The surface this nanobody covers on TusB, a sulfurtransferase complex subunit from a Xanthomonadales bacterium, spans the side of a helix near the C-terminus, the neighbouring strands and several loops. Small hydrophobic patches lie there among glutamines, glutamates and histidines. The structures and effects on binding described here are a model's presumably reasonable guesses, and none was measured.

Target sequence: MDSNLHLVLGSADSFDACRQFVRQGDAVLLADAGVMALAGDLTGFSSEVPLLALHADVAARGLLQRAQTLPVQLVDDAQWAELVTAHTHTLSWK

Starting nanobody: QVQLVESGGGLVQAGGSLRLSCTASGRTSSIFFMAWFRQAPGKEREFLATVMWSDGTAYYMDSVKGRFTISRDKGKNTVYLQMDSLKPEDTAVYYCTAYLLGPNPYQYWGQGTQVTVSS

In silico complex, binder last:
Amino acid sequence: MDSNLHLVLGSADSFDACRQFVRQGDAVLLADAGVMALAGDLTGFSSEVPLLALHADVAARGLLQRAQTLPVQLVDDAQWAELVTAHTHTLSWK
Amino acid sequence: QVQLVESGGGLVQAGGSLRLSCTASGRTSSIFFMAWFRQAPGKEREFLATVMWSDGTAYYMDSVKGRFTISRDKGKNTVYLQMDSLKPEDTAVYYCTAYLLGPNPYQYWGQGTQVTVSS
């Protein structure tokens, strides 16, 4: 079964677009400007799909405290590489 | 395949403590993170805490921060949730979940364990 890693890079709007196409078995990784989705509304995002974010990008934008109130798993660069390698496809959202 | 089995639930008085355990069995070599959720009757499933498997880094929802502690024992493929200062509003079914990366990434869920906190 194919698994998609959705890499959200562009903005909170990119996350909103991405979430419409997320399926059970996929994962979403927020990075760069895409971590701004954490400042927005995550209501209704499925607990069946892991939501992850790059720690460095979250920290750089002052969102660490915000992330502690959200169902998001922070990852470092090595863990990001593991995610990319493990998923069949990586789809980017800018 | 991977199975997650929770244990440690039960009835406890307000102010009391419980320790939940969740053991993963099967093809467990690629655990990426494990986490705890809960669901009270008539409510949506609520995220509580997560732990990164490699380094033990943990994150908590504010509602349980300072009262609940997540930890893991890699040798036993087990995640724990230590719950202190329990309140009646903590009454729920508690679910363990694990995200594994190999050979295909997948998030597994346990069957849940009931925690009931009486006033």

Residues are numbered sequentially along each chain, without an antibody scheme. At the start, binder Phe32, Phe33 and Met52 lay across target Gln73, Val75, Gln79 and Leu83, while CDR3 covered target Pro50, Ala86 and His87. Each design was made from the template, the best sequence up to that point.

The first design, Tyr99→Phe + Pro105→Ile, gave a large predicted loss. Binder Tyr99 had rested on target Pro50 and hydrogen-bonded to His87, and binder Pro105 had sat against target Ser3, Ala86 and His87. The variant could not be placed reliably, so the missing hydroxyl was only a suspect.

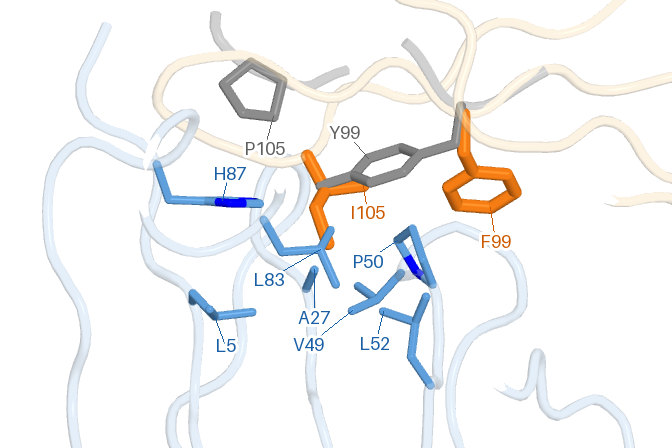
Pro105→Ile + Tyr99→Phe laid onto the template's pose near target Pro50 and His87, with old side chains gray, new ones orange and target residues blue. Each close-up shows one of several predicted models, with close polar atoms joined by dashes; the discussion ignores those that don't recur across predictions.

With Asp55→Ser + Pro105→Phe + Gln107→Tyr, predicted binding was improved, and this became the template. Binder Asp55 had only grazed target Gln79, whereas serine hydrogen-bonded to target Glu82, plausibly also relieving repulsion between carboxylates. Binder Phe105 made a backbone hydrogen bond to target Ser3, and Tyr107 spread over target Glu48, Val49 and Pro50, where glutamine had reached only the proline. The nanobody shifted, moving its Phe32 from target Val75 and Gln79 to Ala86.

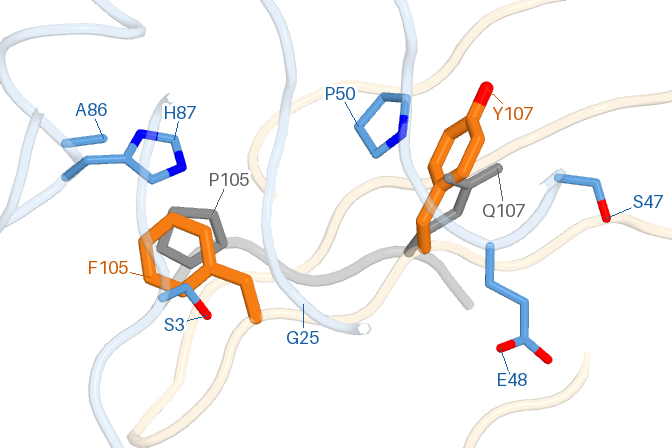
Gln107→Tyr + Pro105→Phe beside target Ser3, Glu48, Pro50 and His87.

Computed binding went sharply down with Thr57→Lys + Tyr59→Gln + Tyr99→Glu. Binder Thr57 had been peripheral, but Tyr59 had hydrogen-bonded to target His55 and leaned on Leu74, while binder Tyr99 had linked target His87 and the Gly25 backbone. Losing both rings was the likely cause, although no dependable complex emerged to show it.

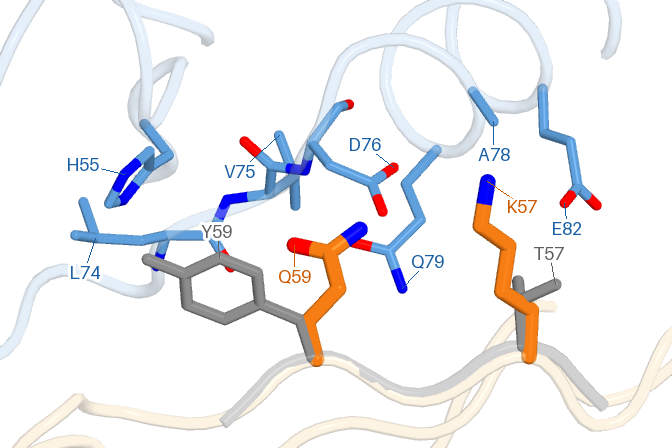
Tyr59→Gln + Thr57→Lys laid onto the template's pose near target His55, Leu74, Gln79 and Glu82.

Phe105→Gly + Tyr107→Met greatly reduced predicted binding. The new residues made backbone hydrogen bonds to target Gly25 and Glu48, respectively, but the phenylalanine's contacts with target Ser3 and His87 and the tyrosine's with Val49 were gone. Farther away, binder Tyr59 lost its bond to target His55. The new bonds apparently did not compensate.

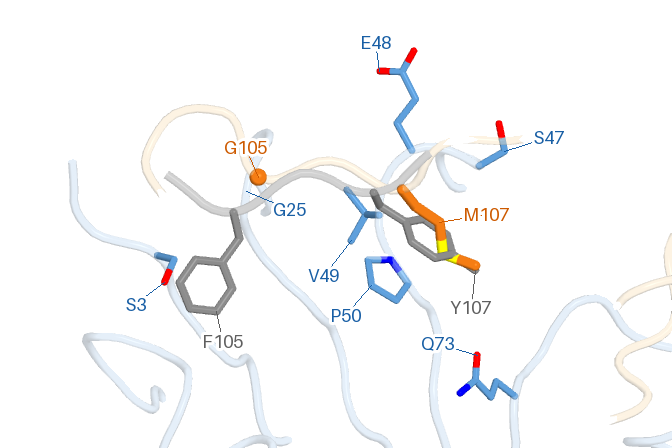
Tyr107→Met + Phe105→Gly with target Ser3, Gly25, Glu48, Val49 and Pro50.

Ser55→Asp + Phe105→Pro + Tyr107→Met brought a predicted loss. The serine's bond to target Glu82 disappeared, and methionine again covered target Glu48 and Pro50 without Val49. With two starting residues restored, the nanobody shifted and recovered earlier contacts, its Phe32 returning to target Val75 and Gln79.

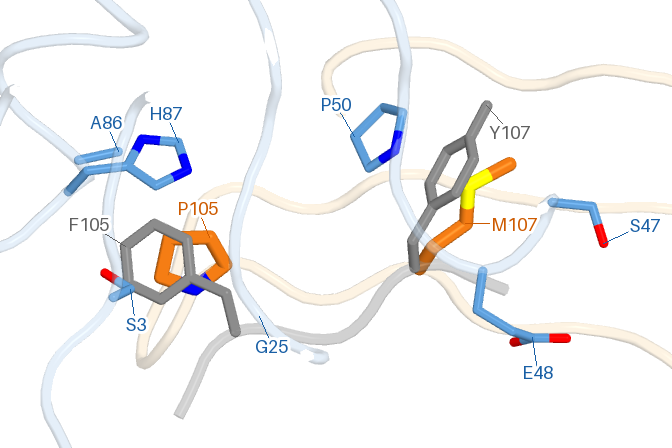
Tyr107→Met + Phe105→Pro with target Ser3, Glu48, Pro50 and His87.

For Ser55→Asp + Phe105→Ser, the predicted loss was large. The bond to target Glu82 was again missing, and binder Ser105 only brushed target Gly25, Ala86 and His87. Binder Phe32 slid back as before even with Tyr107 retained, suggesting that position 55 helped set the pose.

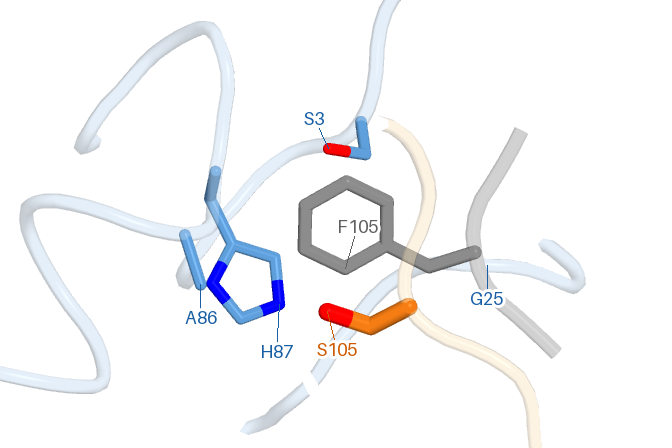
Phe105→Ser among target Ser3, Gly25, Ala86 and His87.

Computed binding went up with Thr57→Ser + Phe105→Ser, and both replacements were carried forward. Where threonine had scarcely reached the helix, binder Ser57 hydrogen-bonded to target Gln79 through backbone and side chain. Binder Ser105 now bonded to target Ser3 and lay against Gly25, while binder Leu101 settled on target Ala86 and His87. The preceding design also had Ser105, so the difference between them lay at positions 55 and 57.

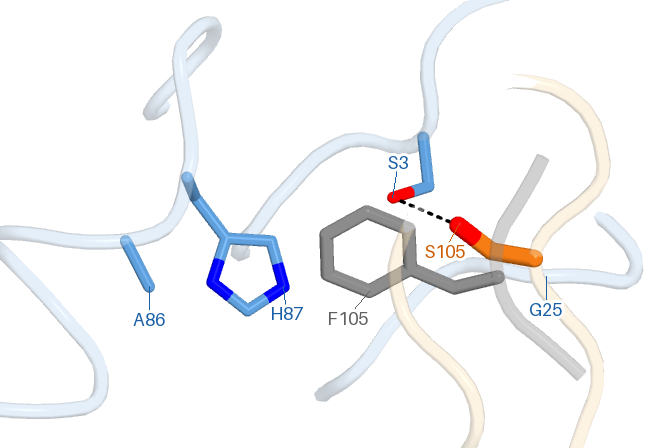
Phe105→Ser with target Ser3, Gly25, Ala86 and His87 around it.

Phe32→Gly + Ser55→Asp + Tyr106→Val reduced predicted binding severely. Together they removed a ring lying on target Glu82, Leu83 and Ala86, the serine bonded to Glu82, and a tyrosine bonded to target Gln24. The resulting placement was too uncertain to apportion blame.

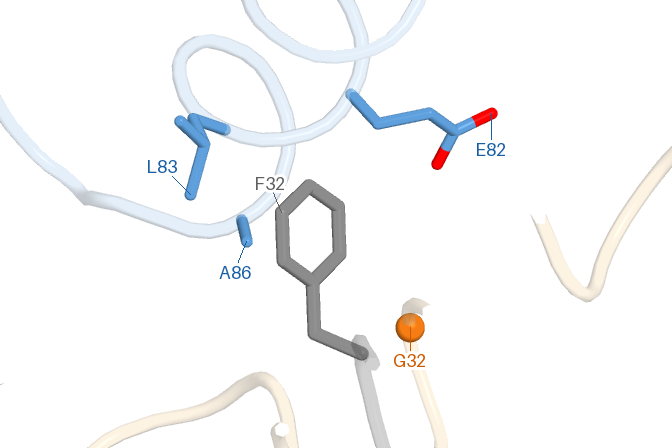
Phe32→Gly opposite target Glu82, Leu83 and Ala86.

Tyr59→Met + Tyr99→Phe + Leu101→Phe produced a large predicted loss. Binder Met59 and Phe99 kept the tyrosines' packing partners but lost the hydrogen bonds to target His55, Gly25 and His87. Binder Phe101 touched target Ala86 but, unlike leucine, not His87. Hydrophobic coverage alone seemed insufficient here.

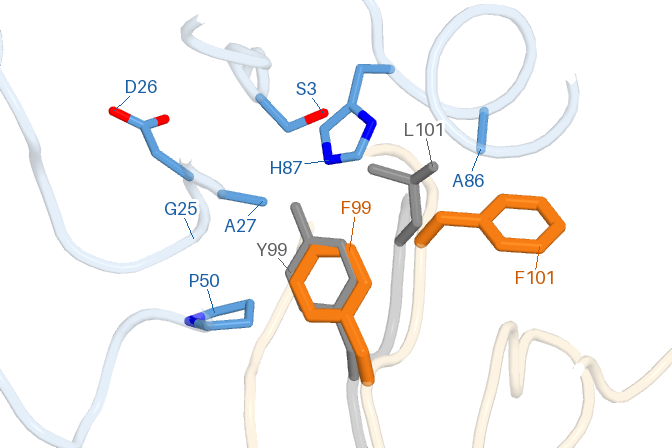
Tyr99→Phe + Leu101→Phe near target Gly25, Pro50, Ala86 and His87.

With Phe33→Leu + Ser57→Asn, computed binding went down. Binder Phe33 had covered target Pro50, Leu52 and Gln73, and the smaller leucine only skimmed the last two. Binder Asn57 kept the backbone bond to target Gln79 but turned its side chain to Glu82. Either the thinner packing or the exchanged bond could have been responsible.

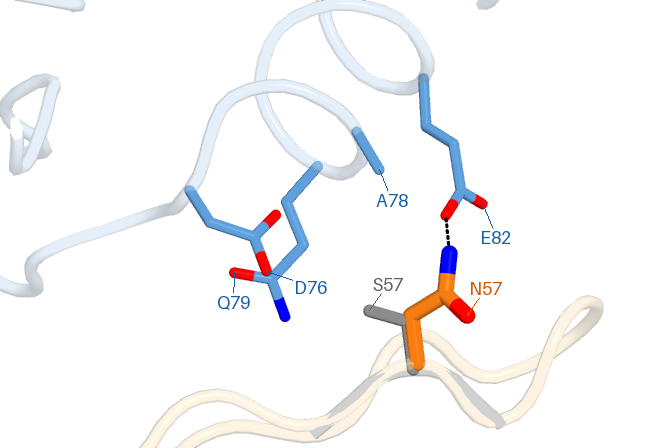
Ser57→Asn beside target Asp76, Gln79 and Glu82.

Ala35→Gln + Tyr107→Lys sent computed binding far down and left no trustworthy pose. Lysine might have seemed a match for target Glu48, but it gave up the ring that also covered target Val49 and Pro50. Glutamine may have been too large where alanine had just reached target Gln73.

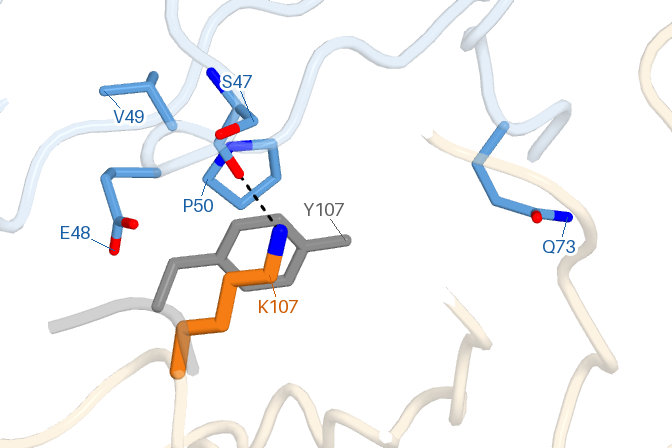
Tyr107→Lys near target Glu48, Val49 and Pro50.

After Phe33→Tyr + Tyr99→Phe + Tyr106→Glu, predicted binding was much reduced. Binder Tyr33 no longer met target Pro50, Phe99 lacked the bonds to target Gly25 and His87, and Glu106 let go of target Gln24. Binder Ser57 also lost its side-chain bond to target Gln79, so the damage was spread across the interface.

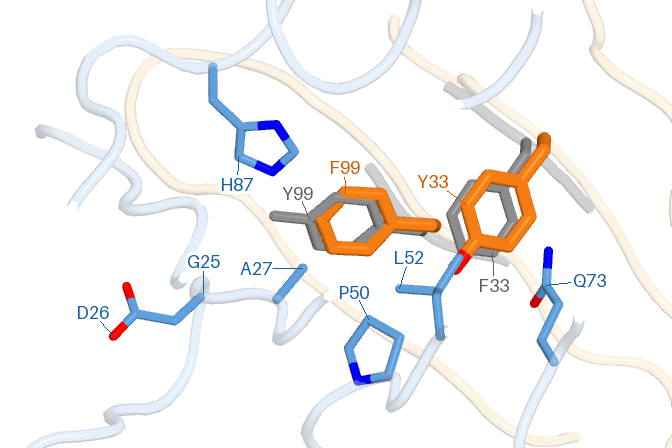
Tyr99→Phe + Phe33→Tyr with target Gly25, Pro50, Leu52, Gln73 and His87.

Met52→Phe + Ala58→Thr + Leu100→Gly yielded a predicted gain and became the template. Methionine had touched target Gln79 and Glu82, and the ring added Val75 and Leu83, apparently filling a hydrophobic patch between strand and helix. Binder position 58 stayed marginal and position 100 had no lasting contact, making Phe52 the likeliest contributor, though it was never tested alone. Target Ser3 also switched its hydrogen bond from binder Ser105 to Tyr99.

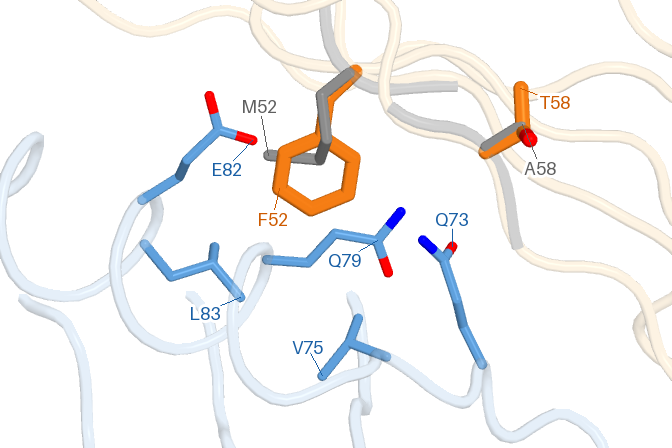
Met52→Phe + Ala58→Thr beside target Val75, Gln79, Glu82 and Leu83.

Phe32→Tyr + Ala35→Val + Thr58→Arg led to a large predicted loss, with no reliable placement. A hydroxyl may have fitted poorly against target Leu83 and Ala86, valine may have crowded target Gln73, or arginine may have been awkward near target Asp76 and Gln79. The contacts could not decide among these.

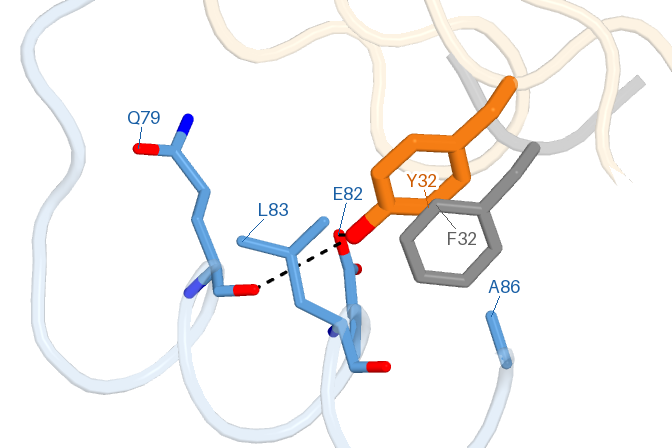
Phe32→Tyr facing target Gln79, Glu82, Leu83 and Ala86.

With Ala35→Tyr + Tyr99→Ile, computed binding fell steeply, and the pose became uncertain. Isoleucine could not supply the tyrosine's hydrogen bonds to target Ser3, Gly25 and His87, and a ring at binder position 35 probably needed more room than was available near target Gln73.

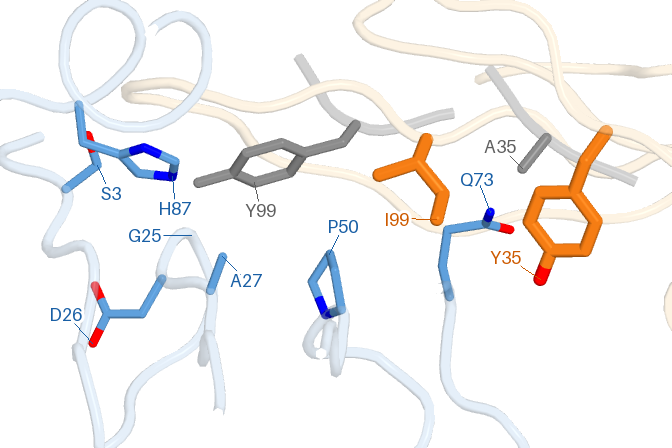
Tyr99→Ile + Ala35→Tyr with target Ser3, Gly25, Pro50, Gln73 and His87.

Phe33→Tyr + Tyr59→Val strongly reduced predicted binding. Binder Tyr33 kept target Gln73 but lost Pro50 and Leu52, perhaps because its hydroxyl did not suit that nonpolar spot. Binder Val59 made no sustained contact, presumably being too short to reach target His55 and Leu74.

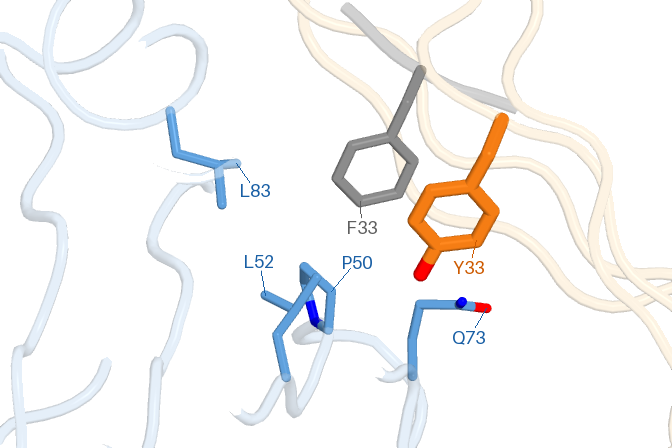
Phe33→Tyr near target Pro50, Leu52 and Gln73.

The best design was therefore the one that introduced Phe52, and its predicted binding was greatly improved over the start, with a confidently modelled interface. In all, it carried Met52→Phe + Asp55→Ser + Thr57→Ser + Ala58→Thr + Leu100→Gly + Pro105→Ser + Gln107→Tyr.

Final nanobody: QVQLVESGGGLVQAGGSLRLSCTASGRTSSIFFMAWFRQAPGKEREFLATVFWSSGSTYYMDSVKGRFTISRDKGKNTVYLQMDSLKPEDTAVYYCTAYGLGPNSYYYWGQGTQVTVSS

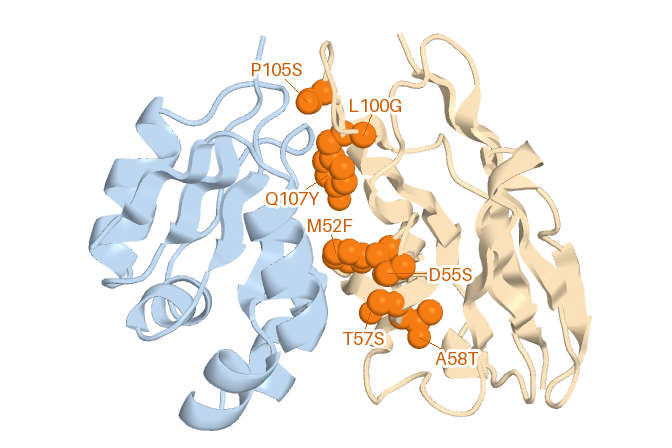
The final complex, with the target pale blue, the binder pale orange and side chains that differ from the start as orange spheres.

On this target, the predictions favored aromatic packing edged with hydrogen bonds. Along the target helix, that meant phenylalanines at binder positions 32 and 52 over target Leu83, and small neutral serines at 55 and 57 for target Glu82 and Gln79. Across the strands and loops, they favored binder Phe33 on target Pro50, Leu52 and Gln73, and binder Tyr107 along target Glu48 to Pro50. Tyrosine suited binder positions 59 and 99, offering both ring and hydroxyl to target His55 and His87, respectively, while serine sufficed at 105 alongside Ser55 and Ser57. The changes to avoid were removing those hydroxyls at 59 and 99, adding one at 32 or 33, restoring aspartate at 55, and enlarging Ala35. Each accompanied a predicted loss, though always together with other replacements.